A binder to this site on a HicA family toxin from Actinomycetes, part of a type II toxin-antitoxin system, faced a mixed chemical problem. The surface combined β-strands bearing both hydrophobic and basic side chains, a helix carrying charges of both signs, and an acidic tail, so that a group suited to one patch could be at odds with the next.

Target sequence: MRRNDLLKRLRKIASEKGLTFELVEGGNHTKVRIGGRTLIVPRHTEINEMTARGILKDAEKESSESDD

Starting nanobody sequence: EVQLQASGGGLVQAGGSLRLSCAASGRGFSSYGYAWFRQAPGKEREFVTAIGPRDGRTSYTDSVKGRFTISRDNAKNTVYLEMNSLKPEDTAVYYCATGNLIGVGGASEPEDWDYWGQGTQVTVSS

A model of the two together, with the target as the first chain:
């Protein structure tokens, strides 16, 4: 999966949940903040499909696990 | 702030076992991810293992798979590292870390983690 396509999907997930979306570039990774909580996204142009699938799965679960 | 207290280190012979504990204080323990890193003399701090929020997924560096197990007890706000079949190359200061992460996949760099505990020394003699 292309990194930009993954980021577009993550932005859409955040929007659908009514959560903020922010990107913070790090040394080797991009921090994607959804509602103030962080996902780690590789900086590679092409992201391994298993890795991308895991990131999307974690993002989709966020609304059910955002509170203590 | 979150404060982390790592303990359980010591001296052990090769083939032995140790259990490290990381007690967390502060809010949001169950919604945070936790990791163990280690640093041997003259080396950079390296990723060992992580566990995601709640009963989340675990991740291990290849050199410890099958020998180390990370777990968490949300009622006690404590993360454990069970180390079996220890080798001299496991000798290091072990650090626990935490972050407000949605998931821990790919969080293998020290910069990915927000709060760090003091280290506990693990020494494995041959």
């Amino acid at each position: 999966m292309r990194r930009n396509d993954l980021l577009k999907r993550l932005r859409k997930i955040a929007s659908e949940k009514g959560l903020t979306f922010e990107l913070v570039e790090g040394g080797n990774h991009t921090k994607v903040r959804i509602g103030g909580r962080t996902l780690i996204v590789p900086r590679h142009t092409e992201i391994n499909e298993m890795t991308a699938r895991g990131i999307l799965k974690d993002a989709e679960k966020e609304s059910s696990e955002s509170d203590d | 702030e979150v404060q982390l207290q790592a303990s359980g280190g010591g001296l052990v012979q090769a083939g032995g076992s140790l259990r490290l504990s990381c007690a967390a204080s502060g809010r949001g323990f169950s919604s945070y991810g936790y990791a163990w890193f280690r640093q041997a003399p003259g080396k950079e701090r390296e990723f060992v293992t992580a566990i995601g929020p709640r009963d989340g997924r675990t991740s291990y560096t290849d050199s410890v798979k099958g020998r180390f197990t990370i777990s968490r007890d949300n009622a006690k706000n404590t993360v454990y590292l069970e180390m079996n079949s220890l080798k001299p190359e496991d000798t290091a200061v072990y650090y626990c870390a935490t972050g407000n992460l949605i998931g821990v996949g790919g969080a293998s760099e020290p910069e990915d983690w927000d709060y760090w505990g003091q280290g506990t020394q693990v020494t494995v003699s041959s």

Residues were numbered sequentially along each chain, without an antibody numbering scheme. All structures were computed, and effects on binding were estimated from those models rather than measured.

In the starting complex, binder CDR3 residues Asn100 and Ile102 formed backbone hydrogen bonds with target Thr38, while the Ile102 side chain lay among target Ile34, Arg37, Thr38, Leu39, Asp58 and Glu62. CDR1 reached target Arg37 and Asp68, and CDR2 reached target Asp58 and Glu65. Each mutant was built on, and compared with, the best design so far, termed the incumbent.

Given R57S and L101I, the model expected diminished binding. Binder Arg57 in CDR2 had formed a salt bridge with target Asp58, and binder Leu101 in CDR3 had rested against target Thr38. Serine could not supply that charge, and isoleucine moved a branch closer to the backbone. Either might have mattered, but the mutant could not be placed reliably.

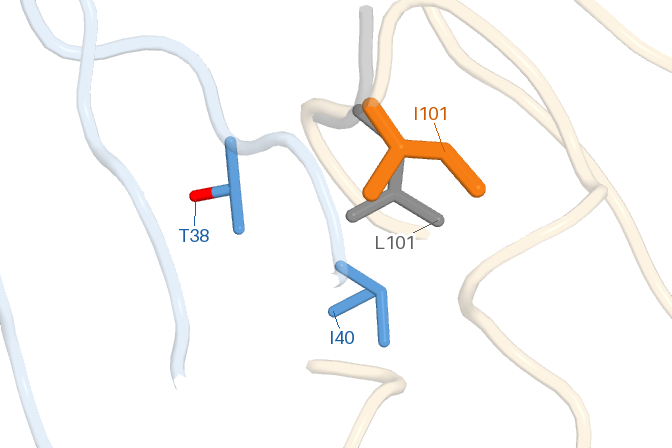
L101I, laid onto the earlier design's pose near target Thr38 and Ile40, with the old side chain gray, the new one orange and target residues blue. Each close-up shows one of several predicted models, with close polar atoms joined by dashes; the discussion ignores those that don't recur across predictions.

S31E and P53Y, when placed in the incumbent, seemed unfavorable to predicted binding. Binder Ser31 in CDR1 had hydrogen-bonded to target Arg37 and Asp68, whereas binder Pro53 in CDR2 only grazed Arg37. A glutamate might have been repelled by the acidic tail, although the mutant's position was too uncertain to confirm this.

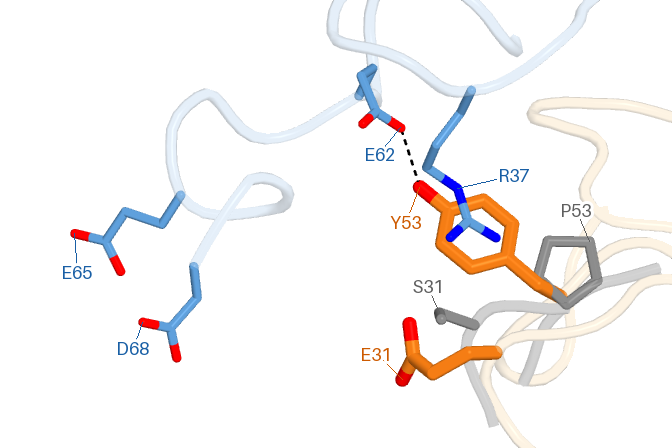
S31E and P53Y with target Arg37, Glu62, Glu65 and Asp68.

For N100D and A107G, the model expected binding to fall sharply. The binder's Asn100 side chain had hydrogen-bonded to and lain against target Arg37, and binder Ala107 had brushed target Ile40. Aspartate kept the shape of asparagine but lacked its donor group, while glycine probably loosened CDR3. No dependable arrangement emerged.

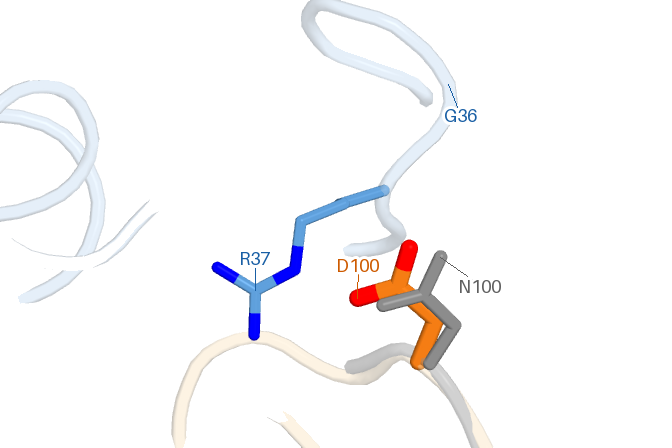
N100D, laid onto the earlier design's pose, with target Gly36 and Arg37.

The predicted outcome of S31G and N100D was a less stable complex. Glycine removed the binder hydroxyl that had bonded to target Asp68, and the placement was again uncertain. Two setbacks involving Asp100 suggested that a nearby target arginine did not suffice to favor an acid, though the substitution was not tested alone.

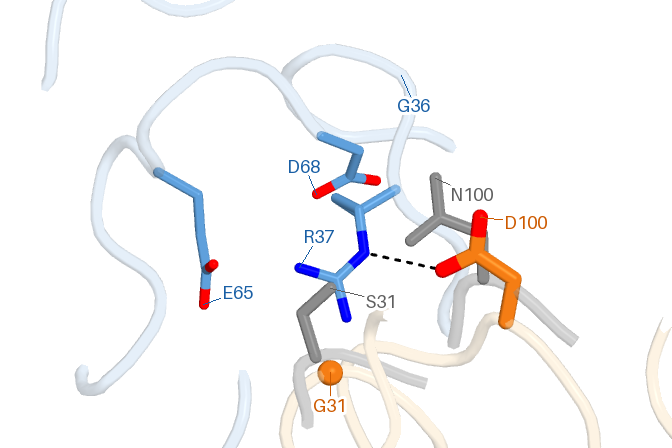
N100D and S31G with target Gly36, Arg37, Glu65 and Asp68.

N100S and S108A on the binder lowered predicted binding relative to the incumbent. Binder Ser108 in CDR3 had only skimmed target His29, so the shortened side chain at 100, perhaps unable to engage target Arg37, was the likelier cause. The mutant gave no trustworthy geometry against which to check this.

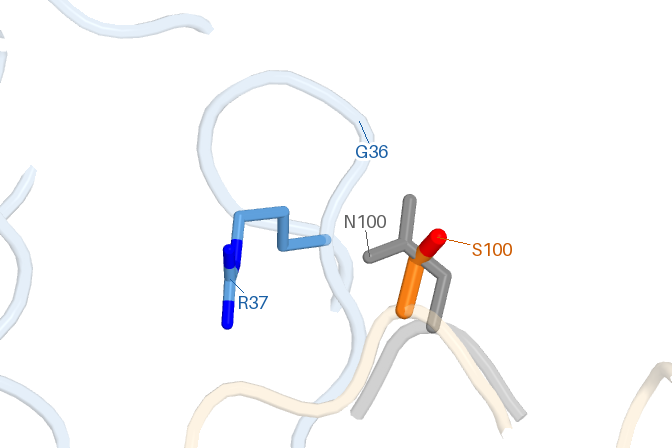
N100S with target Gly36 and Arg37.

Given S31R and G105E, the model expected improved binding, and this mutant became the incumbent. Binder Arg31 gave up the hydrogen bonds to target Asp68 but kept its backbone bond to target Arg37 and now lay against that residue. Arginines can stack despite their like charges, and the acidic surroundings may have offset the repulsion. Binder Glu105 in CDR3 added light contact with target Thr51. Neither substitution could be credited alone.

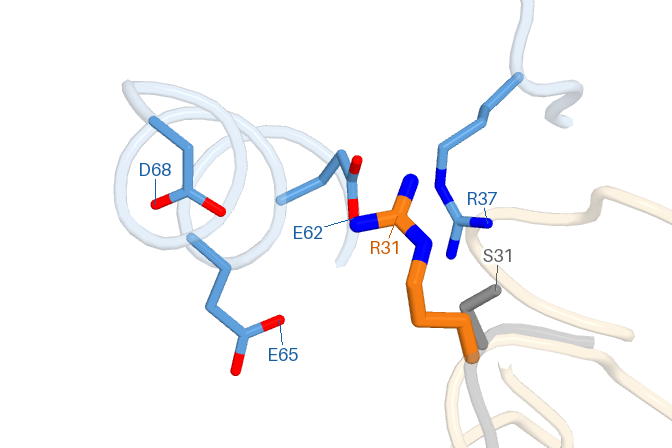
S31R with target Arg37, Glu62, Glu65 and Asp68.

G106F and A107G appeared unfavorable to predicted binding when placed in the new incumbent. Both CDR3 positions had lightly touched target Ile40, and Gly106 also approached target His29. A phenyl ring may have been too bulky for this turn, or the alanine methyl may have been missed; the model found no convincing fit.

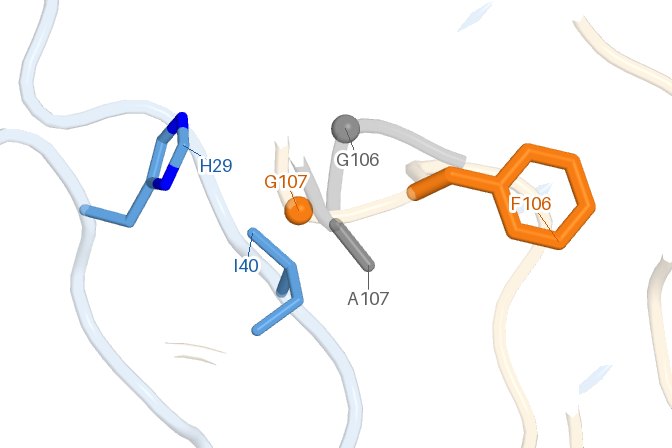
G106F and A107G with target His29 and Ile40.

For R57Y and G106I, the model expected binding to drop steeply. Tyrosine removed the binder charge that had paired with target Asp58, while isoleucine put a branched side chain where glycine had sat near target His29 and Ile40. The complex was poorly defined, leaving lost charge and crowding both plausible.

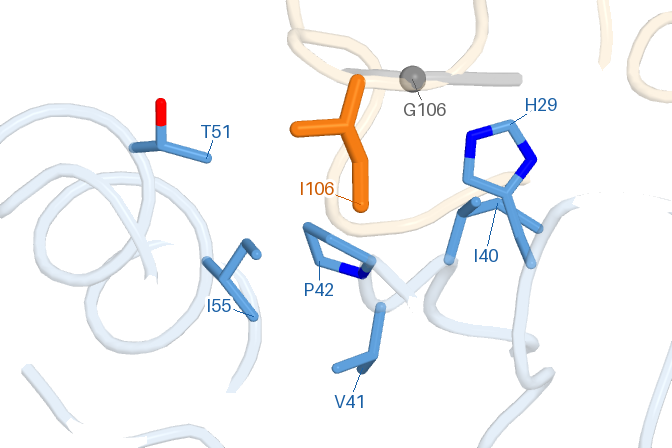
G106I with target His29, Ile40, Pro42, Thr51 and Ile55.

The predicted outcome of S30R and S108D was a more stable complex, and both were carried forward. Neither serine had held a steady contact in the incumbent. Binder Arg30 in CDR1 now grazed target Asp67 and Asp68, and binder Asp108 grazed target His29. Binder Ala107 also settled against target Ile40, and binder Glu111 bonded to the backbone of target Gly27. Charge complementarity and a better-seated CDR3 may both have contributed.

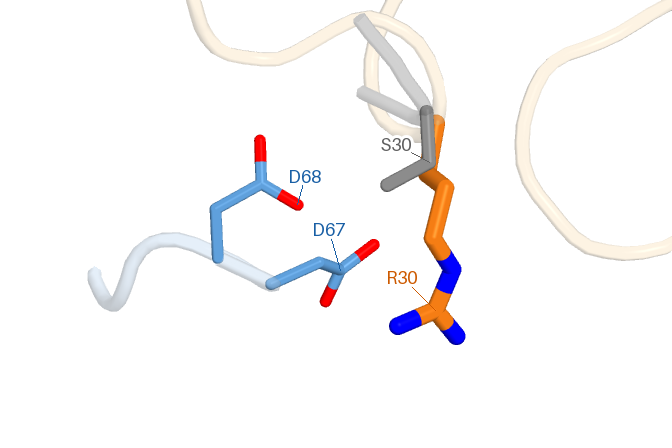
S30R with target Asp67 and Asp68.

G103D and E105P on the binder sent predicted binding far below that of the incumbent. Replacing Gly103 in CDR3 pressed a carboxylate against target Asp58, a probable repulsion. Proline lost the packing that Glu105 had by then established on target Thr51 and Ile55. Binder Ala107 and Asp112 also ceased to pack against target Ile40, suggesting wider disturbance of the loop.

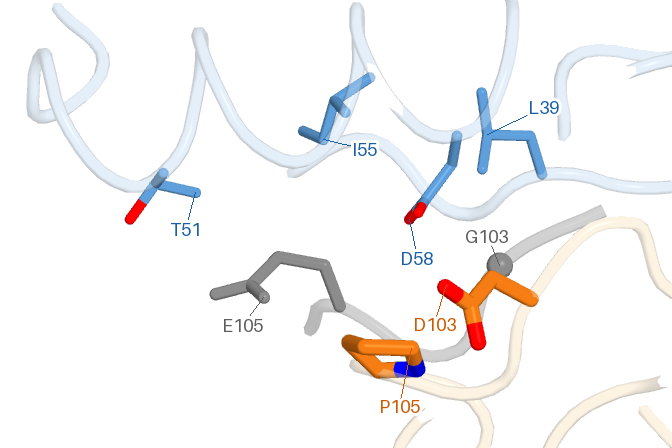
G103D and E105P with target Leu39, Thr51, Ile55 and Asp58.

Given L101F and G106A, the model expected improved binding, and the pair was retained. Binder Phe101 preserved the backbone bond to target Arg37 and extended its packing from target Thr38 to Ile40, while binder Ala106 met target Pro42. Both plausibly covered more nonpolar surface, although their shares could not be separated. Binder Glu105 and Glu109 gained contact with target Gly54 and Asn28, respectively, though Glu105 also neared the like-charged target Asp58.

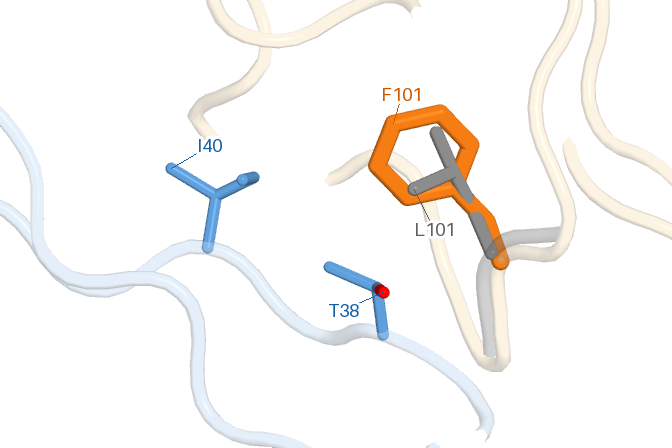
L101F with target Thr38 and Ile40.

E105Y and A106Y seemed strongly unfavorable to predicted binding. Binder Tyr105 kept the packing on the target helix without the charge conflict, and binder Tyr106 reached target Ile40, Pro42, Ile47, Thr51 and Ile55. However, binder Arg57 lost its hold on target Gly54, and binder Ala107 left target Ile40. The local gains did not explain the result; the two rings may have displaced neighboring contacts.

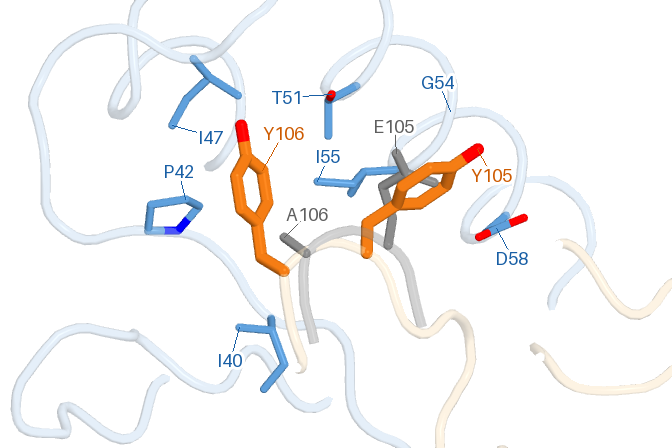
E105Y and A106Y with target Ile40, Pro42, Ile47, Thr51 and Ile55.

For D108H and D112T, the model expected binding to fall. Binder His108 made no steady contact, and binder Thr112 still lay against target His29 and Ile40 but lacked the aspartate's hydrogen bond to His29. Binder Glu111 also lost its bonds to target Gly27 and Lys31. This acidic stretch of CDR3 apparently worked as a connected network.

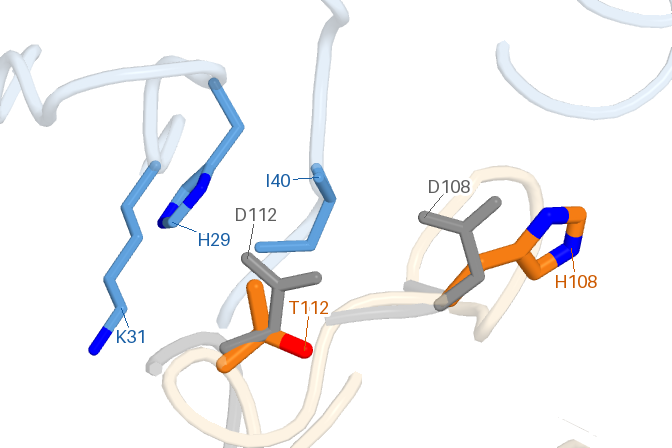
D112T and D108H with target His29, Lys31 and Ile40.

The predicted outcome of R30G and N100Q was destabilization of the complex. Glycine removed the binder's light contact from position 30 to the acidic tail. Binder Gln100 kept the backbone pairing with target Thr38 but no longer bonded to or packed against target Arg37, suggesting that amide reach mattered. A new salt bridge between binder Asp55 and target Lys61 did not compensate.

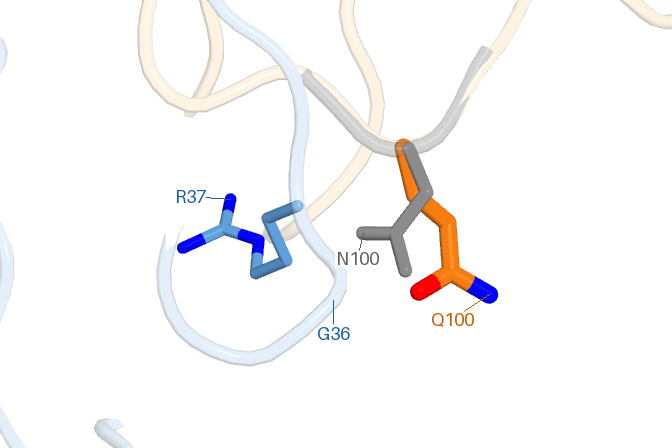
N100Q with target Gly36 and Arg37.

D108Y and E111N on the binder reduced predicted binding. Binder Tyr108 touched target His29 as lightly as aspartate had. Binder Asn111, shorter and neutral, lost the glutamate's hydrogen bond to the backbone of target Gly27 and the backbone bond to target Lys31. Packing by binder Ala107 and Asp112 also receded, consistent with a loosened loop.

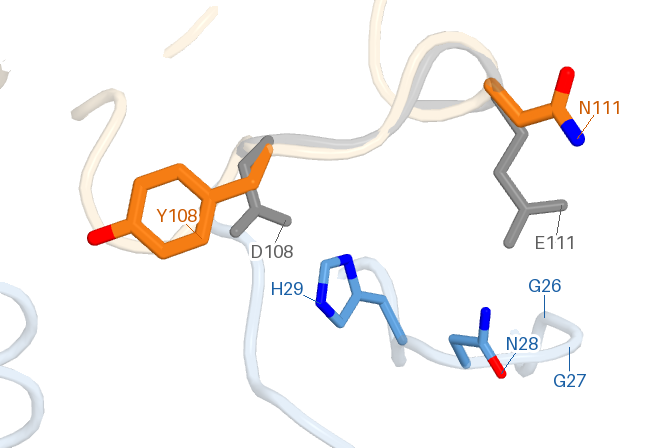
E111N and D108Y with target Gly26, Gly27, Asn28 and His29.

Given G28D and A107L, the model expected greatly diminished binding. Binder Gly28 in CDR1 had made a backbone hydrogen bond to target Asp68; aspartate replaced this with a meeting of negative charges. Binder Leu107 packed on target Ile40, as alanine had, without finding new partners. Binder Arg54 and Asn100 also lost packing on target Asp67 and Arg37, respectively.

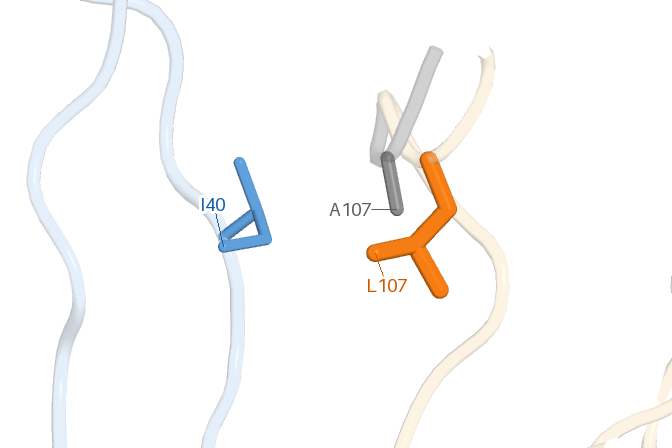
A107L with target Ile40.

N100H and V104N appeared highly unfavorable to predicted binding. Binder His100 retained the pairing with target Thr38 and lay against target Arg37, but lost the hydrogen bond to it. Binder Arg31 lost its own bond and packing there, suggesting that the two positions engaged Arg37 jointly. Position 104 in CDR3 only skirted target Asp58 with either side chain.

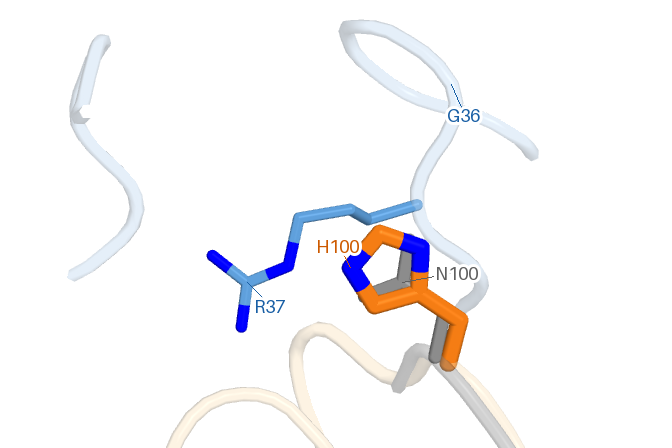
N100H with target Gly36 and Arg37.

For E109R and D112N, the model expected a marked fall in binding. Binder Glu109 had hydrogen-bonded to target Asn28, and binder Asp112 to target His29. Reversing one charge and neutralizing the other probably suited the region around target Lys31 poorly, but no reliable structure of the complex was obtained.

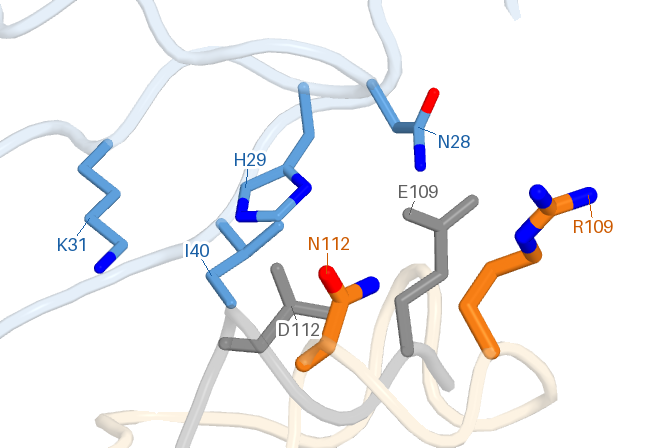
D112N and E109R with target Asn28, His29, Lys31 and Ile40.

The predicted outcome of G103V and D112T was severe destabilization. Binder Gly103 had sat close to target Thr38, Leu39 and Asp58, perhaps leaving little room for valine, and threonine again removed the carboxylate that bonded to target His29. The mutant's placement was unresolved, so both explanations remained inferences.

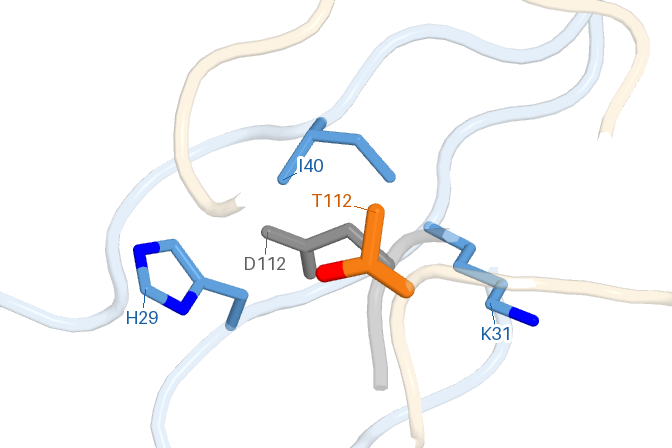
D112T with target His29, Lys31 and Ile40.

The best design overall carried S30R, S31R, L101F, G105E, G106A and S108D. Its interface was modelled with confidence, and its predicted binding was far better than that of the starting nanobody.

Final sequence: EVQLQASGGGLVQAGGSLRLSCAASGRGFRRYGYAWFRQAPGKEREFVTAIGPRDGRTSYTDSVKGRFTISRDNAKNTVYLEMNSLKPEDTAVYYCATGNFIGVEAADEPEDWDYWGQGTQVTVSS

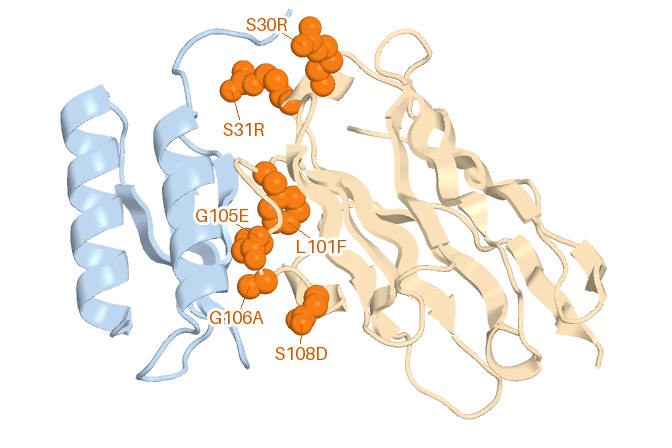
The final complex, with the target pale blue, the binder pale orange and side chains differing from the start shown as orange spheres.

Because substitutions came in pairs, preferences at single positions remained inferences. The predictions favored a CDR3 paired with the target strand at Thr38, with asparagine at binder position 100 engaging target Arg37 and Ile102 providing broad hydrophobic contact. They favored phenylalanine at 101 over target Thr38 and Ile40, glycine at 103, glutamate at 105 against the helix, and alanines at 106 and 107 against target Pro42 and Ile40.

Around this core, the predictions favored acidic binder residues at 108, 109, 111, 112 and 114 facing the target segment from Gly27 to Lys31. On the other flank they favored binder Gly28 and arginines at 30, 31, 54 and 57, with Arg31 against target Arg37 and the last two forming salt bridges to target Asp67 and Asp58. They disfavored replacing Asn100 or Arg57, adding bulk at 103, 106 or 107, removing the CDR3 carboxylates, and placing new acids directly against target Asp58 or Asp68.